Nanobody substitutions against a BadM/Rrf2 family regulator

The target is a BadM/Rrf2 family transcriptional regulator from Candidatus Magasanikbacteria, possibly just one domain of it. The site is mostly helical, with some loop residues, and mixes hydrophobic side chains with charged ones, many of them basic.

Target sequence: MLQFNKEVDYALQLLLALKSLPEGQLLSLRNFSKGSKISFLFLQRIAFKLKNSGIVKSVKGAQGGYYLAQKPQKITFKNVVDSLEGECVVANCLRAGFCCEKQKTCKVHDVFFNINTKILEYLSAINLGTIANYDK

Starting nanobody: QVQLQESGGGLVQAGGSLRLSCAASGSISSGNIMGWYRQAPGKQRELVAAINSGGETEYANSVKGRFTISRDNAANTVYLQMNSLKPEDTAVYYCNVLDMGPDGPDKEYWGQGTQVTVSS

Modelled complex:
Amino acid sequence: MLQFNKEVDYALQLLLALKSLPEGQLLSLRNFSKGSKISFLFLQRIAFKLKNSGIVKSVKGAQGGYYLAQKPQKITFKNVVDSLEGECVVANCLRAGFCCEKQKTCKVHDVFFNINTKILEYLSAINLGTIANYDK
Amino acid sequence: QVQLQESGGGLVQAGGSLRLSCAASGSISSGNIMGWYRQAPGKQRELVAAINSGGETEYANSVKGRFTISRDNAANTVYLQMNSLKPEDTAVYYCNVLDMGPDGPDKEYWGQGTQVTVSS
Repeated sequence: MLQFNKEVDYALQLLLALKSLPEGQLLSLRNFSKGSKISFLFLQRIAFKLKNSGIVKSVKGAQGGYYLAQKPQKITFKNVVDSLEGECVVANCLRAGFCCEKQKTCKVHDVFFNINTKILEYLSAINLGTIANYDK
Repeated sequence: QVQLQESGGGLVQAGGSLRLSCAASGSISSGNIMGWYRQAPGKQRELVAAINSGGETEYANSVKGRFTISRDNAANTVYLQMNSLKPEDTAVYYCNVLDMGPDGPDKEYWGQGTQVTVSS
């Protein structure tokens, strides 16, 4: 039921590669695609979403590429999931703008709300700095 | 302003075929990526297939070997040939264009969606 799509997995791989770049260097998506064996077209879509969320930036030109727009410690797992999948909720009745006639008296909604809050707290506590230290 | 016009959806029996078309009108760069996403009830929207102007393609694992994406660059039109359809392919299919700027992907456009229903 709770499952992150492969975009999240690939995005984390891309972000870890960006974190590992020497200062001032840029990452070519074409080159990263070859090394990681992730589709270039798929990486372009991921990079688009990460750029729109302010997590990465790009530089144009032949020597262009991508770099982190924020320090790794400020890039939370929740930020990455939100940029790729949108609002992270465990049930539809928790989405912003959802209207349910039973919401005032629904105890199941309250259970889902509490679970969702805990999940979001945990996702916000993990950041790119801690993920990178998990493995060399 | 770019507008996307989808066609070709409908009801088909399992094992059947459909061909989706999406024409982009308006000003888009020559370096765009066109593709198809789908969303089944209660599921997240997922990529089905994408193709760039140079002909490079990407497919979701669930459709490889059954679906073929193609495009006509002169007409800014993308096609999805869907063969060997399964009930699991039932979804609203959305045309997508990711337009390129000087530093890579810049702007995204979505169609209204077309319903594909596969009955057993």

All structures and changes in binding here come from computation, not experiment. Numbering is sequential along each chain rather than by an antibody scheme, and residues belong to the nanobody unless labelled as the target's. Each variant is built from and compared with the baseline, the best design so far.

1. N to D at position 96, with D to K at position 106, scores far below the baseline. Both sit in CDR3, where N96 hydrogen-bonds to target R45 and D106 grazes target F48. The variant has no reliable pose. A lysine may be unwelcome near this basic surface, but either substitution could be responsible.

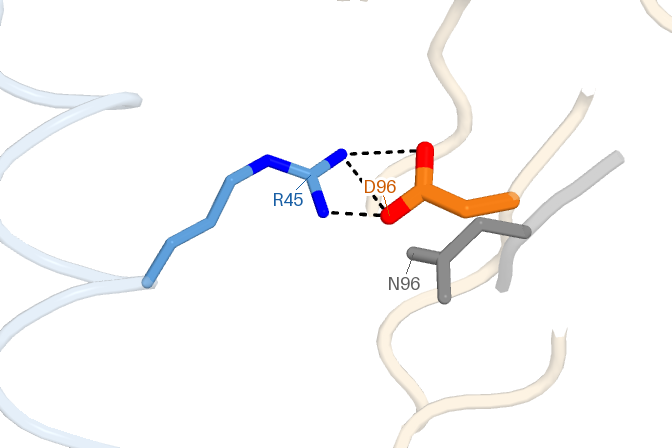
N to D at position 96, with the old side chain in gray, the new one in orange and target R45 in blue. Each close-up shows one of several predicted models, with close polar atoms joined by dashes; some don't hold up in repeat predictions, and the text doesn't count them.

2. With E to R at position 58 and D to N at position 103, predicted binding is greatly reduced. E58 in CDR2 hydrogen-bonds to target S39, while D103 in CDR3 forms a salt bridge with target K51 and hydrogen-bonds to target S58. The variant cannot be placed confidently. Removing acids and adding an arginine plausibly spoils the charge match.

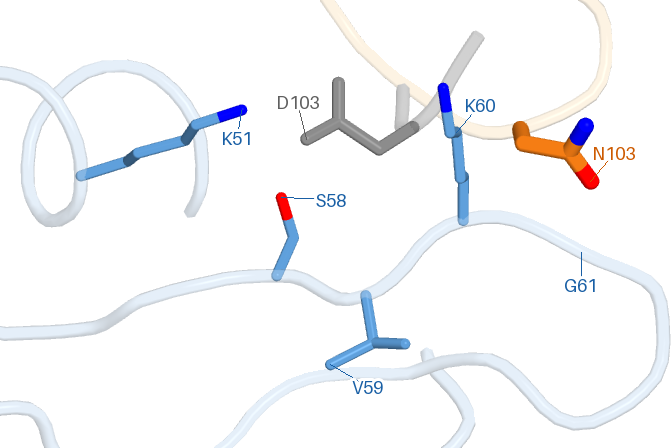
D to N at position 103, overlaid on the baseline pose near target K51, S58 and K60.

3. I to R at position 51 ranks higher and becomes the baseline. This CDR2 residue only brushes target L41, before and after, so its contacts do not explain the gain.

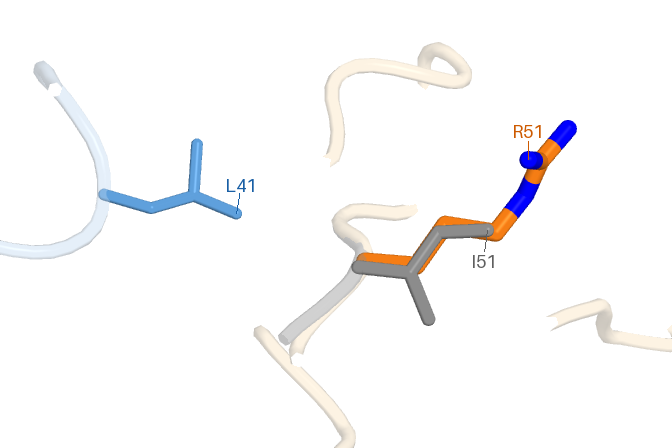
I to R at position 51, with target L41.

4. Combining E to R at position 58 with E to D at position 108 ranks far lower. In the baseline, E58 hydrogen-bonds to target S39, and E108 in CDR3 pairs with target R45 while resting on target F48. No dependable pose emerges. Aspartate keeps the charge but may lack the reach. Arginine at 58 is also suspect, since variant 2 shares it, though neither variant isolates it.

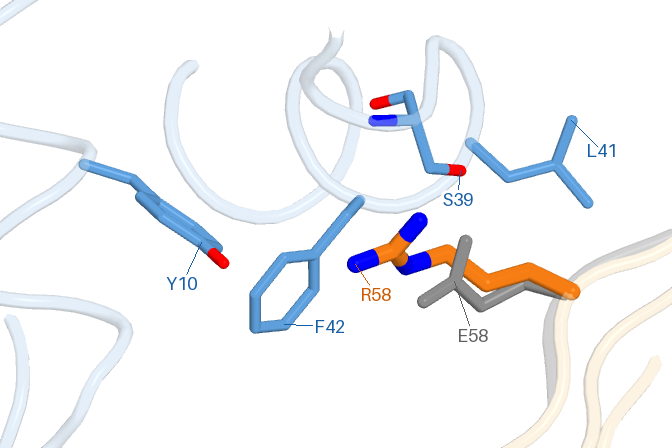
E to R at position 58, overlaid on the baseline pose near target S39, L41 and F42.

5. E to L at position 58 leaves predicted binding essentially unchanged, so E58 stays. Leucine gives up the hydrogen bond to target S39 but lies against target S39, L41 and F42. Hydrophobic contact may make up for the lost bond, which suggests that an acid is optional here.

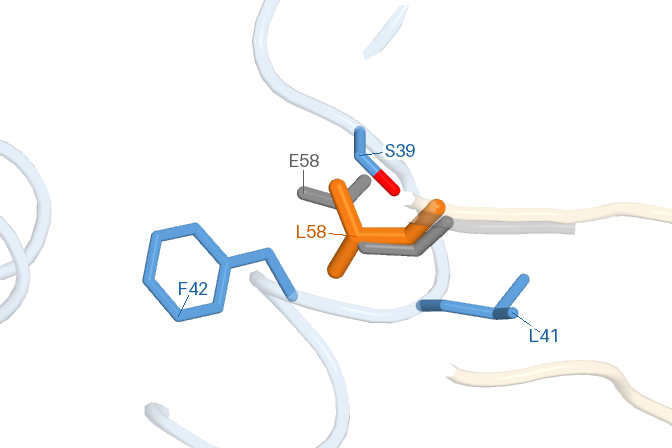
E to L at position 58, with target S39, L41 and F42.

6. R to Y at position 51 scores far below the baseline. The arginine has only marginal contact with target L41, and the tyrosine variant has no trustworthy pose. Perhaps a rigid ring disturbs CDR2 where isoleucine and arginine both fit, but the contacts cannot confirm that.

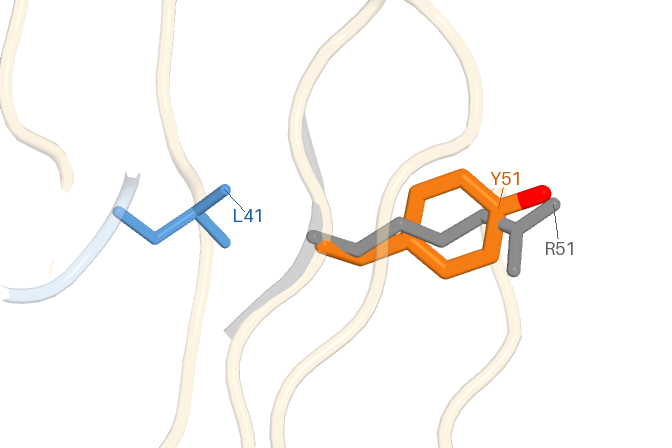
R to Y at position 51, with target L41.

7. E to Y at position 56, plus E to W at position 108, sharply reduces predicted binding. In the baseline, E56 in CDR2 forms a salt bridge with target R30, and E108 forms one with target R45. The variant's placement is uncertain. Neutral aromatics cannot keep those bridges and add bulk, so either substitution could account for the drop.

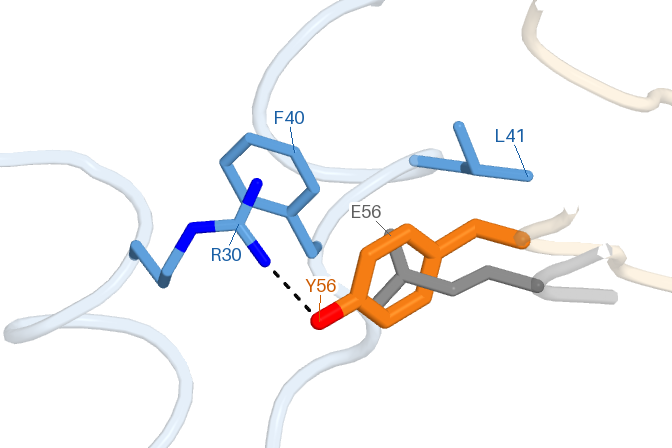
E to Y at position 56, with target R30, F40 and L41.

8. L to I at position 98, with G to P at position 101, scores above the baseline, and both CDR3 substitutions are carried forward. L98 lies against target R45 and F48, whereas I98 keeps only the phenylalanine. G101 has no stable contact, but P101 makes a backbone hydrogen bond to target K60. The pose also shifts: N52 gains a hydrogen bond to target Q44, E58 meets target F42, E56 moves its packing from target L41 to F40, and framework Y37 lets go of target R45. Proline may stiffen the loop in a useful shape, although the credit belongs to the pair.

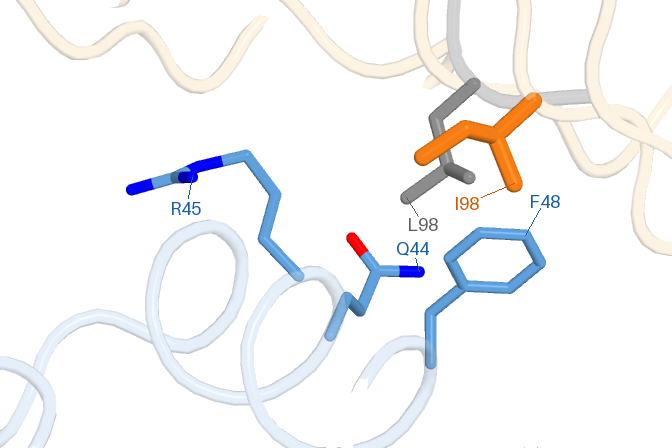
L to I at position 98, with target Q44, R45 and F48.

9. P to E at position 102 ranks about level and is not kept. The CDR3 proline skims target K60, and glutamate skims target K60 and G61. No salt bridge forms, which may be why the added charge earns nothing.

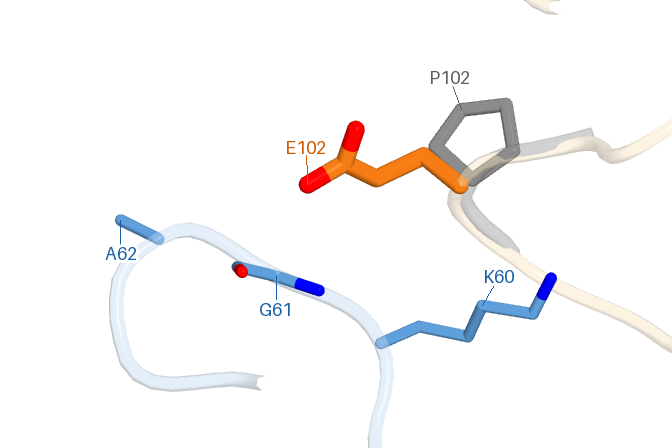
P to E at position 102, with target K60, G61 and A62.

10. After E to Q at position 108, predicted binding is about the same, and the baseline stands. Both side chains rest on target F48. E108 no longer pairs with target R45 in this pose, so its shape probably matters more than its charge.

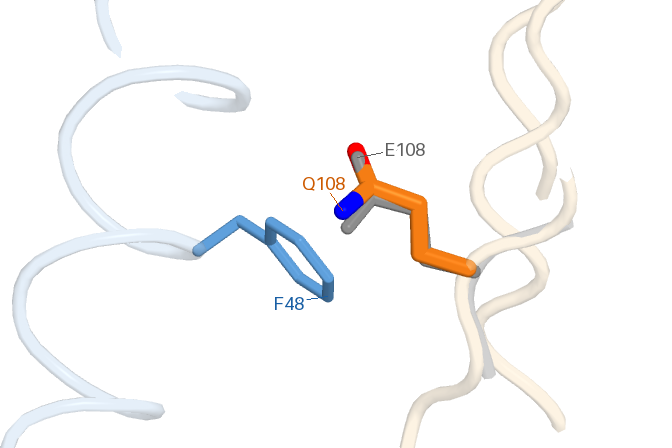
E to Q at position 108, with target F48.

11. K to A at position 107 scores alongside the baseline and is dropped. This CDR3 lysine has no consistent target contact, and alanine merely grazes target F48, so the side chain appears to contribute little.

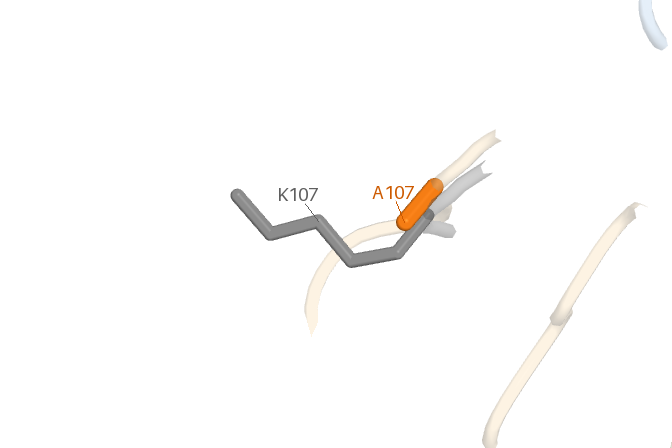
K to A at position 107, with no target residue close enough to draw.

12. P to A at position 105 makes no real difference to predicted binding, and proline stays. P105 lies against target Q44 and F48 in the starting design, but neither side chain holds a steady contact now. The loop seems able to do without this ring.

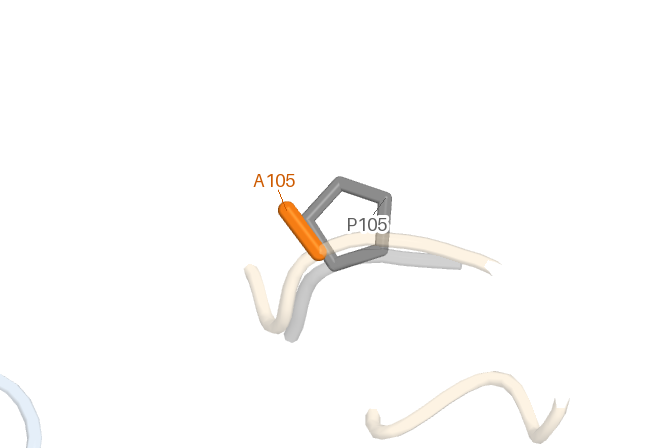
P to A at position 105, with no target residue within drawing range.

13. I to F at position 33 ranks far lower. In CDR1, isoleucine sits against target L41 and Q44. Phenylalanine meets target Q44 and R45 instead, and E56 loses its packing on target F40. The ring is probably too large for this spot and unsettles the neighboring fit.

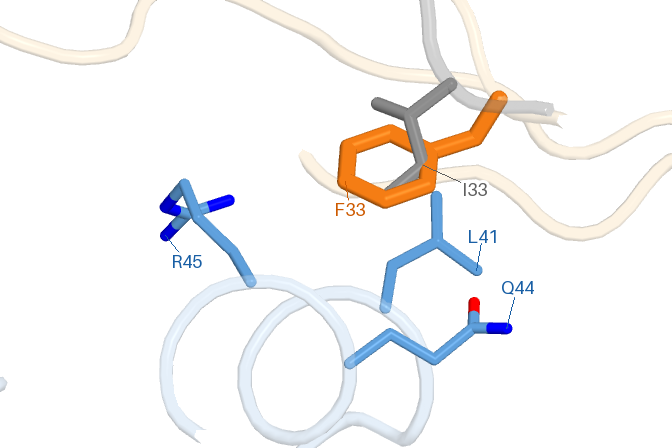
I to F at position 33, with target L41, Q44 and R45.

14. With N to D at position 52 and P to S at position 102, predicted binding is much reduced. N52 in CDR2 leans on target L41 and hydrogen-bonds to target Q44, while aspartate only brushes target F40, L41 and Q44. Position 102 keeps its faint contact with target K60. Losing the amide, a hydrogen-bond donor, is the likelier cause, since 102 tolerates glutamate, but serine is not tested alone.

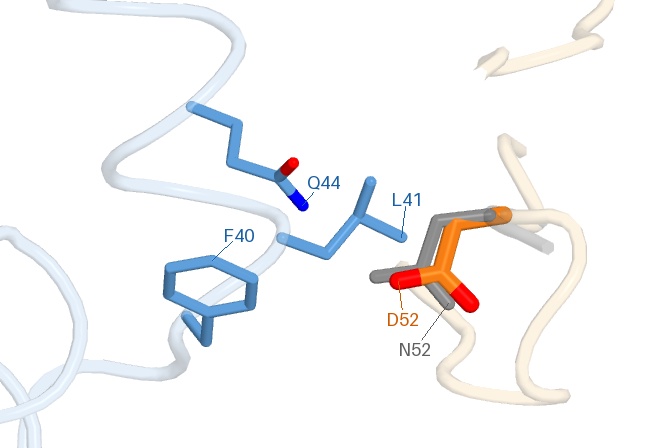
N to D at position 52, with target F40, L41 and Q44.

15. M to F at position 100 improves predicted binding and joins the baseline. The CDR3 methionine lightly touches target Q44 and K60, and phenylalanine adds an equally light touch on target F48. An aromatic neighbor may suit that residue, though such slight contacts explain little.

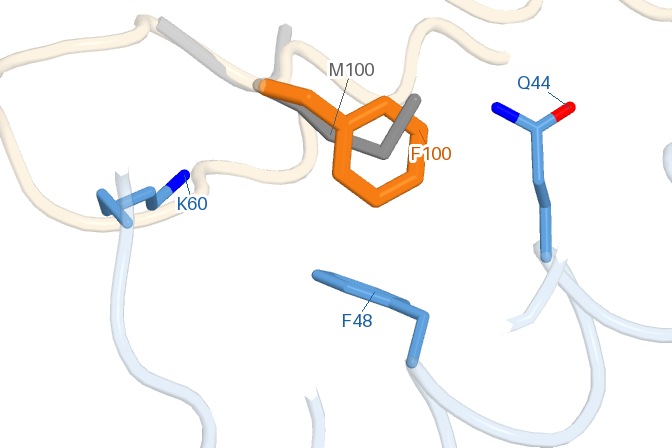
M to F at position 100, with target Q44, F48 and K60.

16. E to Q at position 108, now with F100 present, ranks about the same and is not adopted. Glutamine preserves the packing on target F48, again suggesting that the charge is dispensable in this pose.

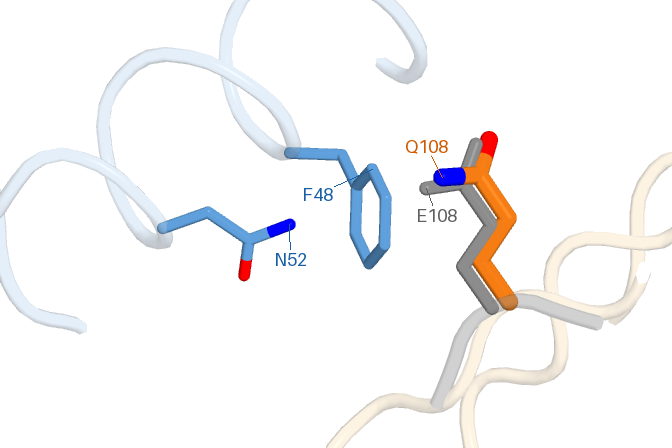
E to Q at position 108, with target F48 and target N52.

17. A to G at position 50, with F to W at position 100, scores below the baseline. Tryptophan turns light contact with target Q44 and F48 into real packing. In CDR2, A50 grazes target L41, and glycine also grazes target R45. That arginine gains packing from I33 and a hydrogen bond from Y37. The extra contacts do not explain the loss: glycine may loosen the strand, or tryptophan may strain CDR3.

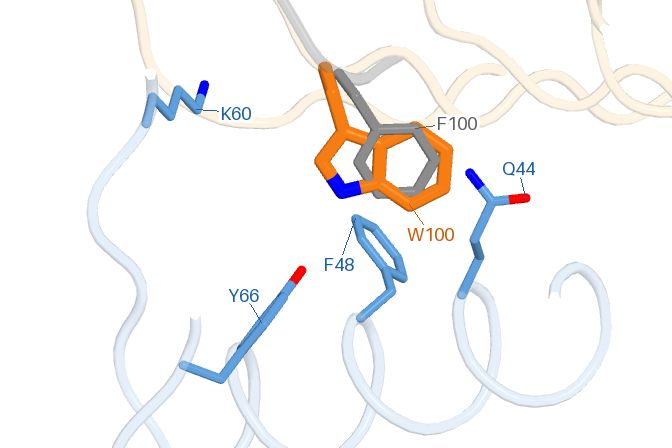
F to W at position 100, with target Q44, F48, K60 and Y66.

18. P to E at position 102, on the baseline carrying F100, leaves predicted binding about unchanged and is not kept. Proline skims target K60, and glutamate only skims target K60 and G61, again without a salt bridge.

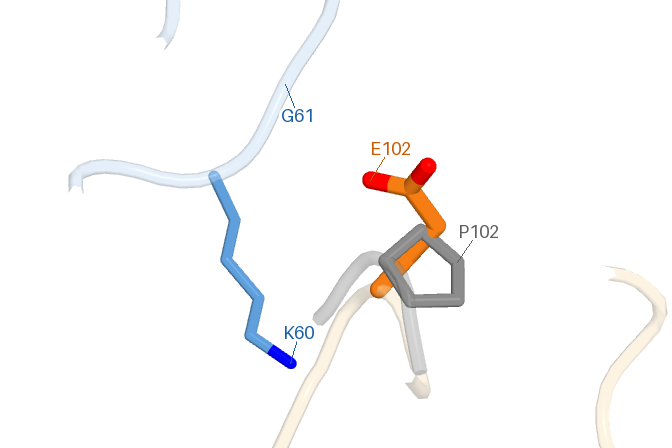
P to E at position 102, with target K60 and G61.

The best design is variant 15, which carries R51, I98, F100 and P101. It ranks far higher than the start, and its predicted interface is moderately confident.

Final nanobody: QVQLQESGGGLVQAGGSLRLSCAASGSISSGNIMGWYRQAPGKQRELVAARNSGGETEYANSVKGRFTISRDNAANTVYLQMNSLKPEDTAVYYCNVIDFPPDGPDKEYWGQGTQVTVSS

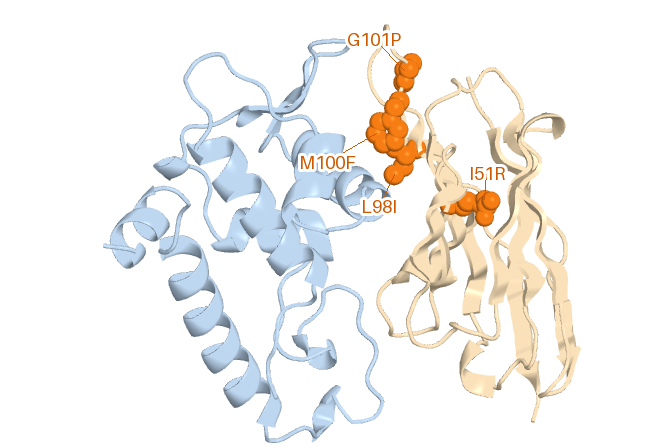
The final complex, with the target in pale blue, the nanobody in pale orange and side chains that differ from the start as orange spheres.

The predictions favor a binder that covers target L41, F42 and F48 and offers acids to the surrounding basic residues. In the final model, I33 and N52 engage target L41 and Q44, E56 pairs with target R30, E58 with target R45, and D106 with target K51 and K60. I98, D106 and E108 lie against target F48, P101 and G104 make backbone hydrogen bonds to target K60, and the nanobody's framework Q44 hydrogen-bonds to target R95.

The favored side chains are an aliphatic one at 33, arginine at 51, phenylalanine at 100, the I98 and P101 pair, and probably an amide at 52 and an acid at 56. Leucine is tolerated at 58 and glutamine at 108, and positions 102, 105 and 107 have some latitude. The predictions argue against phenylalanine at 33 and tyrosine at 51. On the weaker evidence of paired substitutions, they also disfavor turning interface acids into bases, placing large aromatics at 56 and 108, and combining glycine at 50 with tryptophan at 100.